User: How can a small helical binder grip a surface where exposed aromatic rings lie among acidic and basic side chains? The target is a DUF4920 domain-containing protein from Bacteroidota, and the binder has 76 residues.

Target: MRQFNILIVTFMVFSAGMAQNKPLVNAKASQIDGGNSYFGTHFTDADVLTSDKMLGNYEKMSTKDTLASKFSGLVMEVCKVKGCWMKLQLGEGKETMVKFKDYGFFVPKELVGKEVIVNGLAFVEEMNIKDQRHYARDAGKTEEEIAGIIHVEKKYAFEADGVLIKE

Starting binder: DEEIREYFYYLLAEARHMKYRYKRNKKEGNEAFVRRYRRERRPMRRELRFLRDYLEKHGISVPPLMLERFKKLLKD

Structure prediction before any mutation:
Amino acid sequence: MRQFNILIVTFMVFSAGMAQNKPLVNAKASQIDGGNSYFGTHFTDADVLTSDKMLGNYEKMSTKDTLASKFSGLVMEVCKVKGCWMKLQLGEGKETMVKFKDYGFFVPKELVGKEVIVNGLAFVEEMNIKDQRHYARDAGKTEEEIAGIIHVEKKYAFEADGVLIKE
Amino acid sequence: DEEIREYFYYLLAEARHMKYRYKRNKKEGNEAFVRRYRRERRPMRRELRFLRDYLEKHGISVPPLMLERFKKLLKD
């Protein structure tokens, strides 16, 4: 006739649900549709730019531009720590660094060598010599390594709100 | 658990580097960079605080230097 144990069990289940961190342990698709795995926000698999055309768009951009884009690219590298970034090949040996909007999802570390489609915002960053040397010093690089940083670095970047793996 | 700690270190370094670049880009009038930083700052700090709370709750140690960097970042 006393129901206190039921209330305690219910409260503990609710607390466990609130403390869950599904994205922190393993990358999980937000949706699987027709053999395709979607990460982050769903988007249509239509009107997808090739990596070569996307490179052309990046080359026209300055550091002041932001371009909404959907394109396909070969995954060259994935963050080994959590899959929290990846590098996509653009053509002509160029690449873009892809990060995920609001840290809301991760990708599998096993994507290297696979082709993916990303949806999001493209932009261009420049890192002057001073900034590059600051980062190197903060990372514990030697003065010899820092002295070797003598070129401005132009980087293509992408903030993905969704990723699609077609397999 | 070591994977989550390394993610905290990675994200903390990224946040500190963005803050350094923000100061210079603001002075130079790079408004696109300034807008991206301002938009990204809150989600990034929210994720860092979540990770710090997770590490503390699960008793996962973090070196004092990293905690100092985290606290300094959140002041501004």

Expert: It has to cover the rings while giving nearby charges partners or access to water. Initially, binder L11, M44 and E47 surround target Y103, while binder E14, R16 and R39 pair with target K99, D138 and E159. All structures and binding effects here come from computation, not measurement. Each step modifies the best design so far, called the reference.

User: Would R36->E with K57->Y hurt how this binder sticks to the target?

Expert: Yes, it's predicted to hurt badly. Binder R36, in helix 2, rests against target F123, while binder K57 has no lasting partner. The variant cannot be placed reliably, so its contacts are unknown. A shorter, acidic side chain may cover that ring poorly.

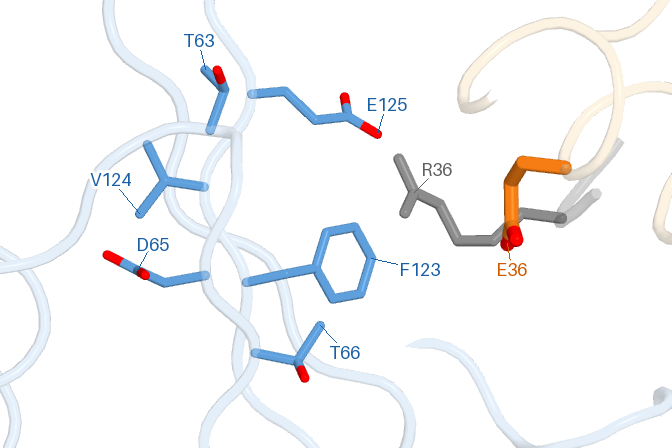
R36->E near target F123 and E125, with the old side chain gray, the new one orange and target residues blue. Throughout, dashed lines are the polar contacts of just the one model drawn; the description keeps to bonds found in a majority of the models.

User: Is L11->A with P43->K an improvement or a regression?

Expert: A large predicted regression. Binder L11 in helix 1 touches target Y103, and binder P43 in helix 2 touches target D102. No dependable pose emerges afterward. Alanine may leave the ring underpacked, but either change could be responsible.

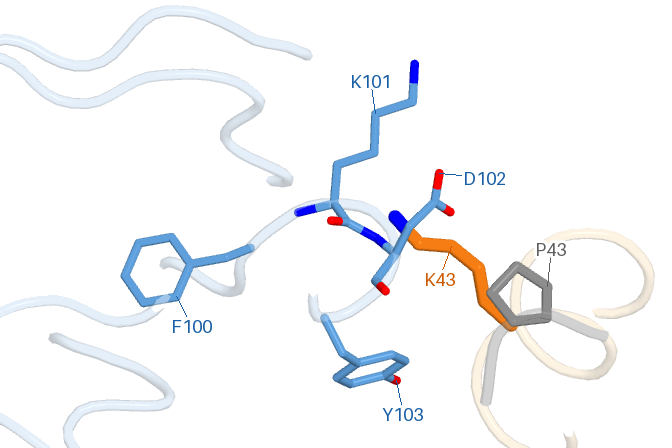
P43->K, overlaid on the reference pose, near target D102 and Y103.

User: Is binding diminished by L11->F with E47->R?

Expert: Yes, sharply, in the prediction. Both original side chains lie against target Y103, and the variant's placement is uncertain. Two larger residues might crowd that tyrosine.

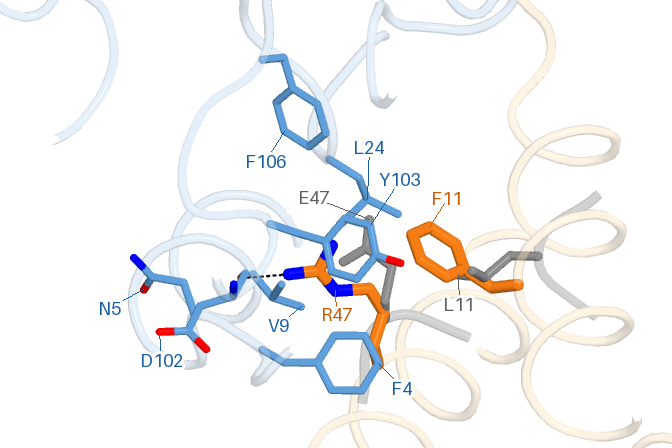
L11->F and E47->R with target L24, Y103 and F106.

User: Would P43->R with M44->Y hurt?

Expert: Yes, it should hurt considerably. These helix 2 neighbours meet target D102 and Y103, respectively. Arginine could in principle pair with the aspartate, but there is no trustworthy pose to show it. The starting design remains the reference.

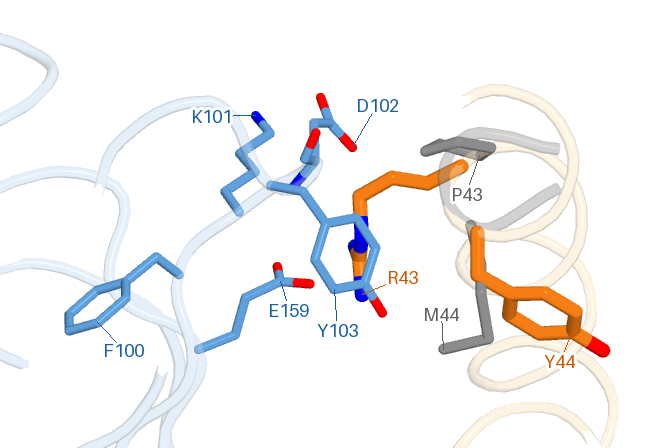
P43->R and M44->Y, overlaid on the reference pose, near target D102 and Y103.

User: Does E40->R with F50->R improve binding or set it back?

Expert: It improves predicted binding, and both changes enter the reference. Binder E40 sits close to target E159, acid against acid, whereas R40 forms a salt bridge with it. Binder position 50 trades packing against target N21 for a like-charge approach to target K22, and binder R24 nears target K130. Turning repulsion into attraction at position 40 plausibly outweighs these costs, though it is not tested alone.

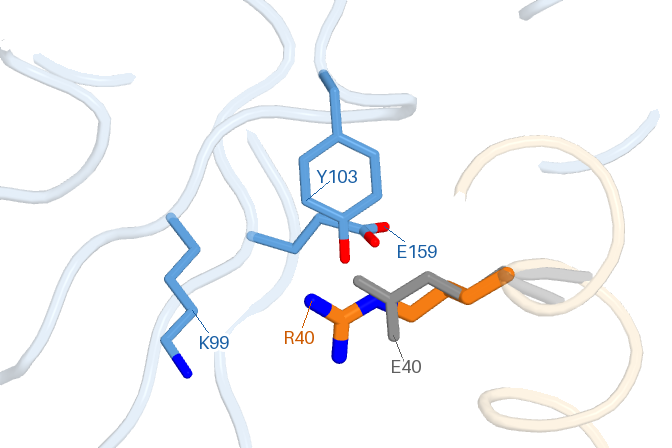
E40->R near target K99, Y103 and E159, with the old binder overlaid on the new pose.

User: Is binding diminished with E6->Q and R21->M?

Expert: No, it is predicted to be enhanced, and both helix 1 changes carry forward. Position 6 touches target V81 either way. Position 21 gives up a salt bridge to target E125 and contact with target Y135, and lies against target D131 instead. Binder Y20 gains a hydrogen bond to that aspartate, while binder H17 loses a backbone hydrogen bond with target Y135. Neutral side chains may let the helix settle more comfortably.

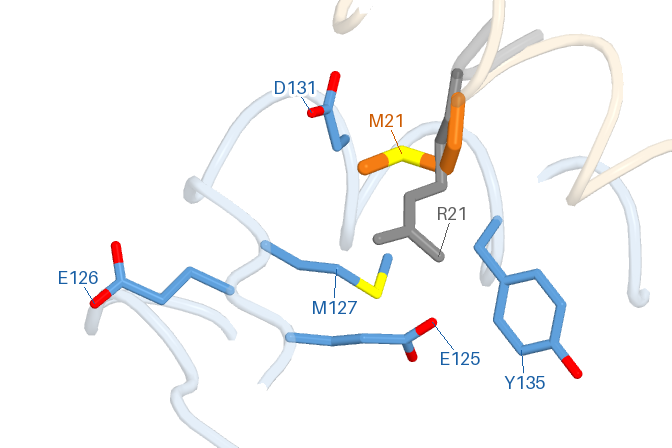
R21->M among target E125, M127, D131 and Y135.

User: Would E3->W with M44->W weaken the grip?

Expert: Yes, a large loss is expected. Binder position 3 exchanges its salt bridge to target K109 for packing against target L24 and K82. W44 still meets target Y103, but binder L51 and Y54 lose contacts in the target's K22–P23 loop segment. The lost charge pair or the bulky rings could be at fault.

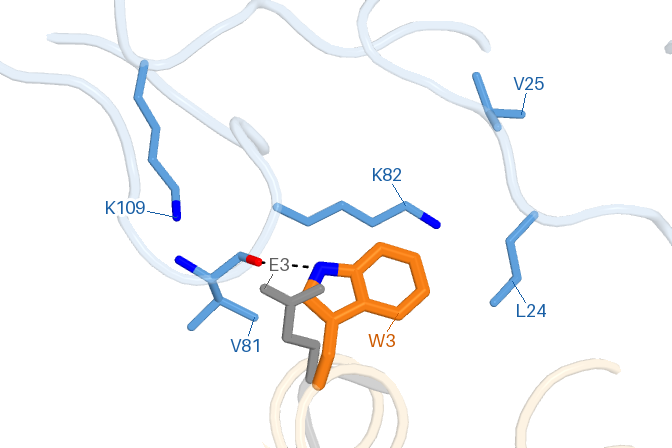
E3->W with target L24, K82 and K109.

User: Is R36->P with R69->H a gain or a regression?

Expert: A severe regression, as modelled. Binder R36 covers target F123, and binder R69, in helix 3, pairs with target D138. The variant has no reliable pose. Proline can disrupt a helix, and mostly neutral histidine is a poor substitute in a salt bridge, so both are suspect.

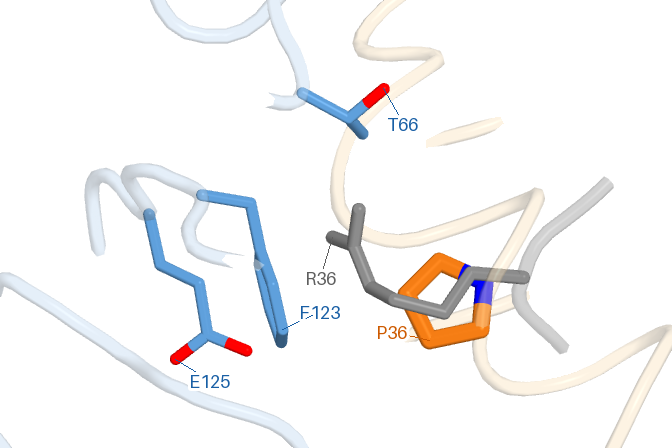
R36->P near target T66, F123 and E125.

User: Does Y20->A with M44->F diminish binding?

Expert: Yes, predicted binding falls steeply. Binder Y20 hydrogen-bonds to target D131 and lies against both it and target H134; alanine retains only the aspartate packing. F44 still touches target Y103. Removing a side chain that supplies both surface and a polar bond probably matters, although F44 may contribute.

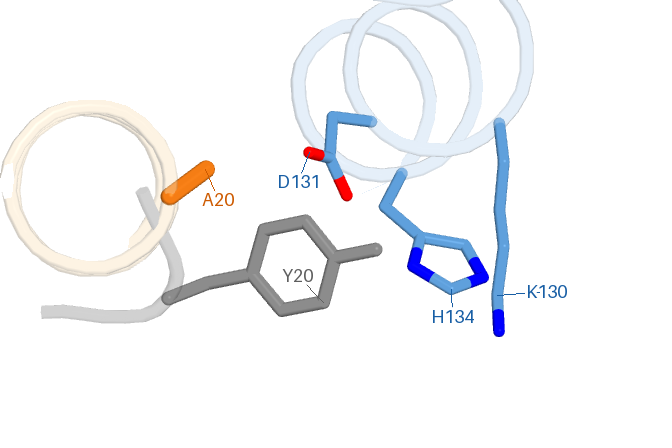
Y20->A beside target K130, D131 and H134.

User: Would H17->L with M44->Y hurt?

Expert: Yes, it's predicted to hurt greatly. Binder position 17 keeps its contacts with target M127 and Y135, and position 44 keeps target Y103, so local contacts explain little. Binder L51 and Y54 again lose loop contacts. Every variant with an aromatic at 44 fares much worse, suggesting a poor fit, though each carries a second change.

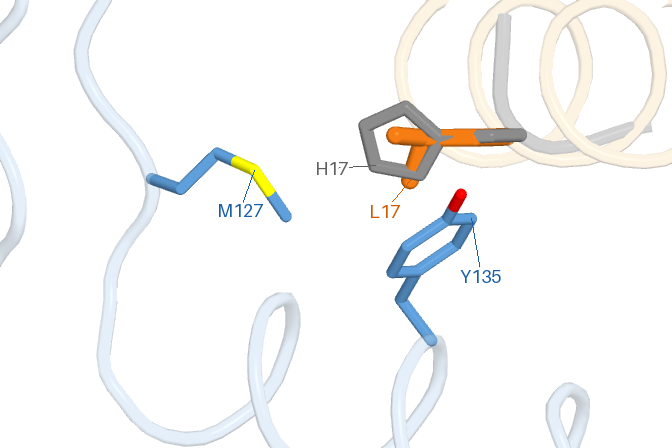
H17->L beside target M127 and Y135.

User: Is A32->Q with F33->S an improvement or a regression?

Expert: A predicted regression. Q32 keeps contact with target K64 and adds a hydrogen bond to target T66, while S33 loses phenylalanine's glancing contact with target E125. The binder shifts, and its M21 leaves target D131. The new bond may not repay that rearrangement.

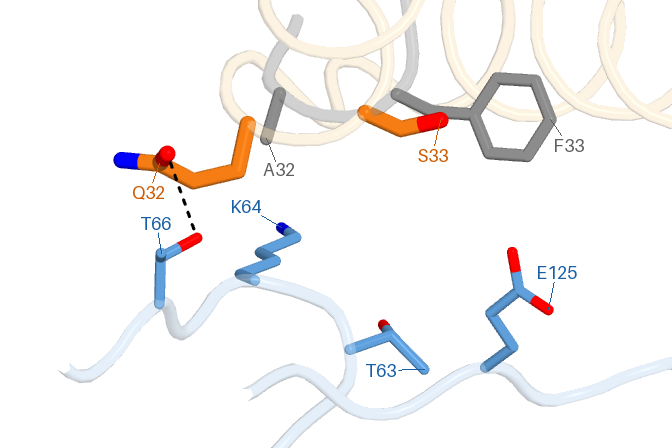
A32->Q and F33->S near target K64, T66 and E125.

User: Is binding diminished by Q6->E with A32->R?

Expert: Yes, the computed drop is large. Position 6 regains its charge and still touches target V81. R32 stays against target K64 and adds a hydrogen bond to its backbone, but contacts with target K22 and P23 disappear. These differences do not clearly explain so large a loss.

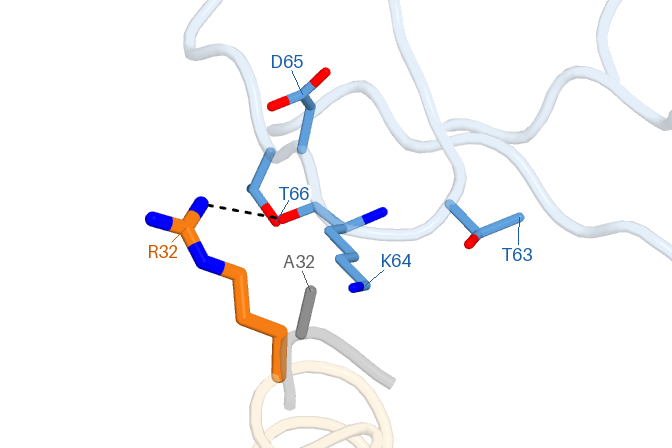
A32->R beside target T63, K64, D65 and T66.

User: Would M44->R with E47->L hurt?

Expert: No, it should actually help, and both changes join the reference. Both positions still press against target Y103, and R44 adds a hydrogen bond to it. Binder E14 now touches and hydrogen-bonds to that tyrosine too, and binder R40 bonds to the backbone of target F100. Flexible, polar-tipped arginine and nonpolar leucine plausibly suit a tyrosine, which offers both a polar group and a ring. Their separate contributions are unknown.

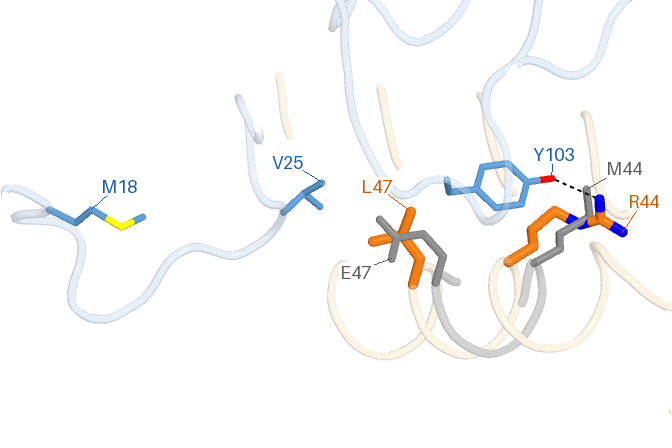
M44->R and E47->L with target M18, V25 and Y103.

User: Is Y20->S with R36->I better or worse than this reference?

Expert: Far worse, by prediction. S20 loses tyrosine's hold on target D131 and H134, while I36 still meets target F123. The binder moves, breaking its E14 salt bridge to target K99 and its Y10 contact with target W85. Together with the alanine variant, this suggests that Y20 helps anchor helix 1.

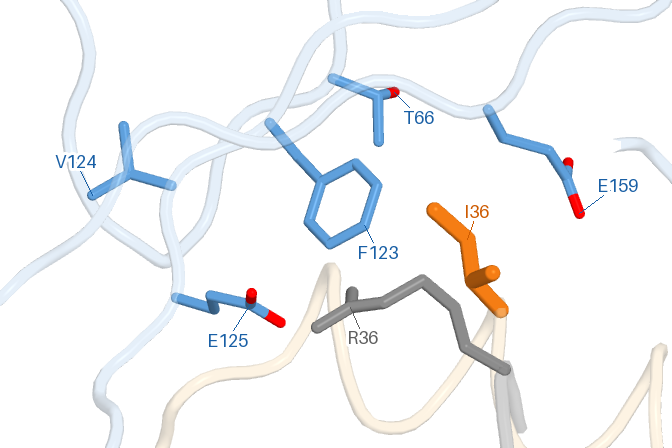
R36->I near target T66, F123 and E159.

User: Does E14->A with R40->E diminish binding?

Expert: Yes, it is expected to fall sharply. Binder E14 and R40 pair with target K99 and E159, respectively, and both hydrogen-bond to target Y103. No convincing pose remains. Alanine cannot make those bonds, and E40 probably restores the repulsion between acids.

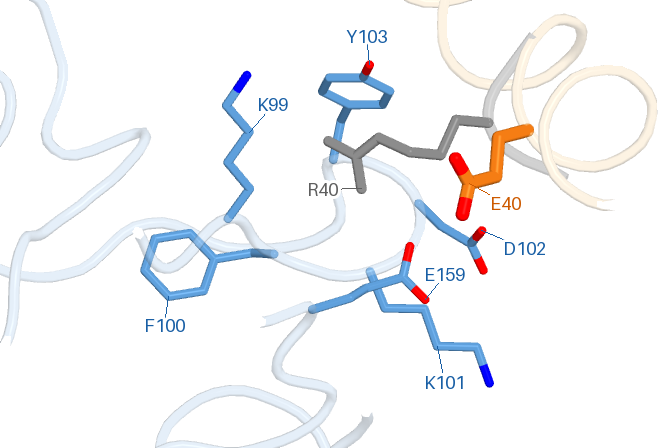
R40->E, overlaid on the reference pose, near target F100, Y103 and E159.

User: Would R16->V with A32->G hurt?

Expert: Yes, heavily, according to the prediction. Binder R16 pairs with target D138, and binder A32 touches target K64; the new contacts cannot be assigned. Valine cannot form the salt bridge, and both replacements favor helices less, which may add to the loss.

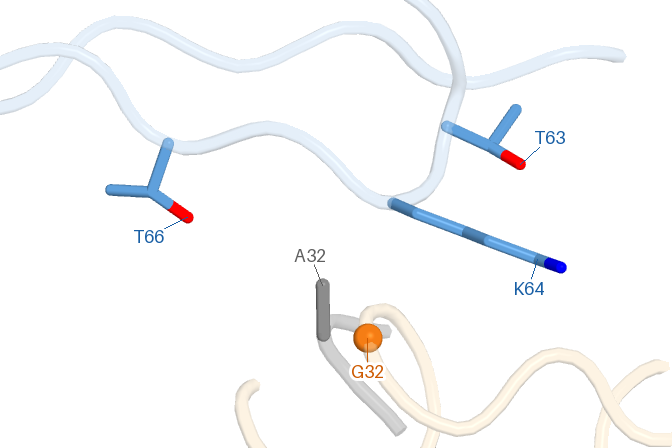
A32->G near target T63, K64 and T66.

User: Is A32->Y with R40->M an improvement or a regression?

Expert: A large modelled regression. Y32 leaves target K64, lies against target T66, L121 and F123, and hydrogen-bonds to target E159. M40 touches target D102 and Y103 but lacks arginine's salt bridge and hydrogen bonds, and the binder shifts. The extra packing seemingly cannot replace that polar network, or itself displaces the binder.

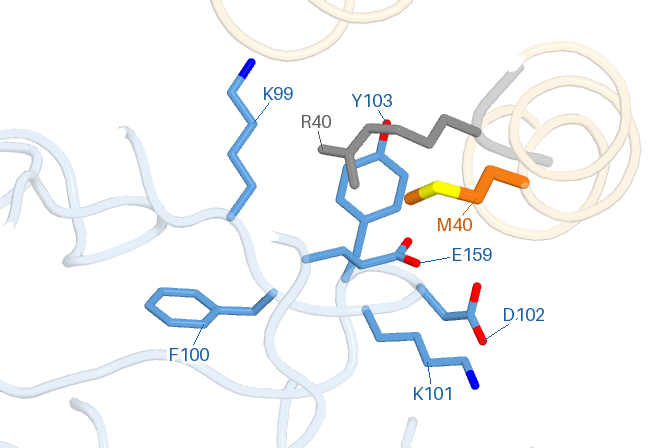
R40->M among target F100, D102, Y103 and E159.

User: Which design is best overall?

Expert: The one carrying E6->Q, R21->M, E40->R, M44->R, E47->L and F50->R. It is predicted to bind far better than the start, with a confidently modelled interface.

Final binder: DEEIRQYFYYLLAEARHMKYMYKRNKKEGNEAFVRRYRRRRRPRRRLLRRLRDYLEKHGISVPPLMLERFKKLLKD

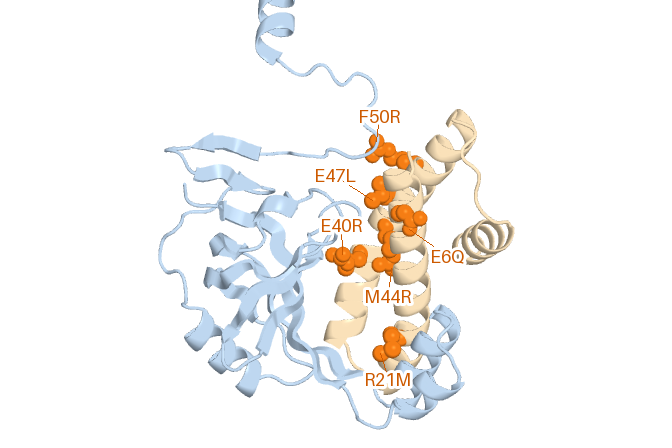
The final complex, with the target pale blue, the binder pale orange and side chains that differ from the start as orange spheres.

User: What does this target want from a binder?

Expert: The predictions favor surrounding target Y103 with both packing and hydrogen bonds: leucines at binder positions 11 and 47, glutamate at 14, and arginines at 40 and 44. Binder E14 also pairs with target K99, and binder R39 and R40 with target E159.

Along helix 1, they favor keeping aromatic Y7 and Y10 against the target's C84, W85 and F106 patch, Y20 against target D131 and H134, and basic R16 and R24 opposite target D138 and D131. In helix 2, they favor a small alanine at 32 and a long arginine at 36 over target F123.

They disfavor an acid at binder position 40, aromatics at 44, small residues at 20, and proline or glycine substitutions at helical contacts. Because the changes come in pairs, each of these single-position preferences remains an inference.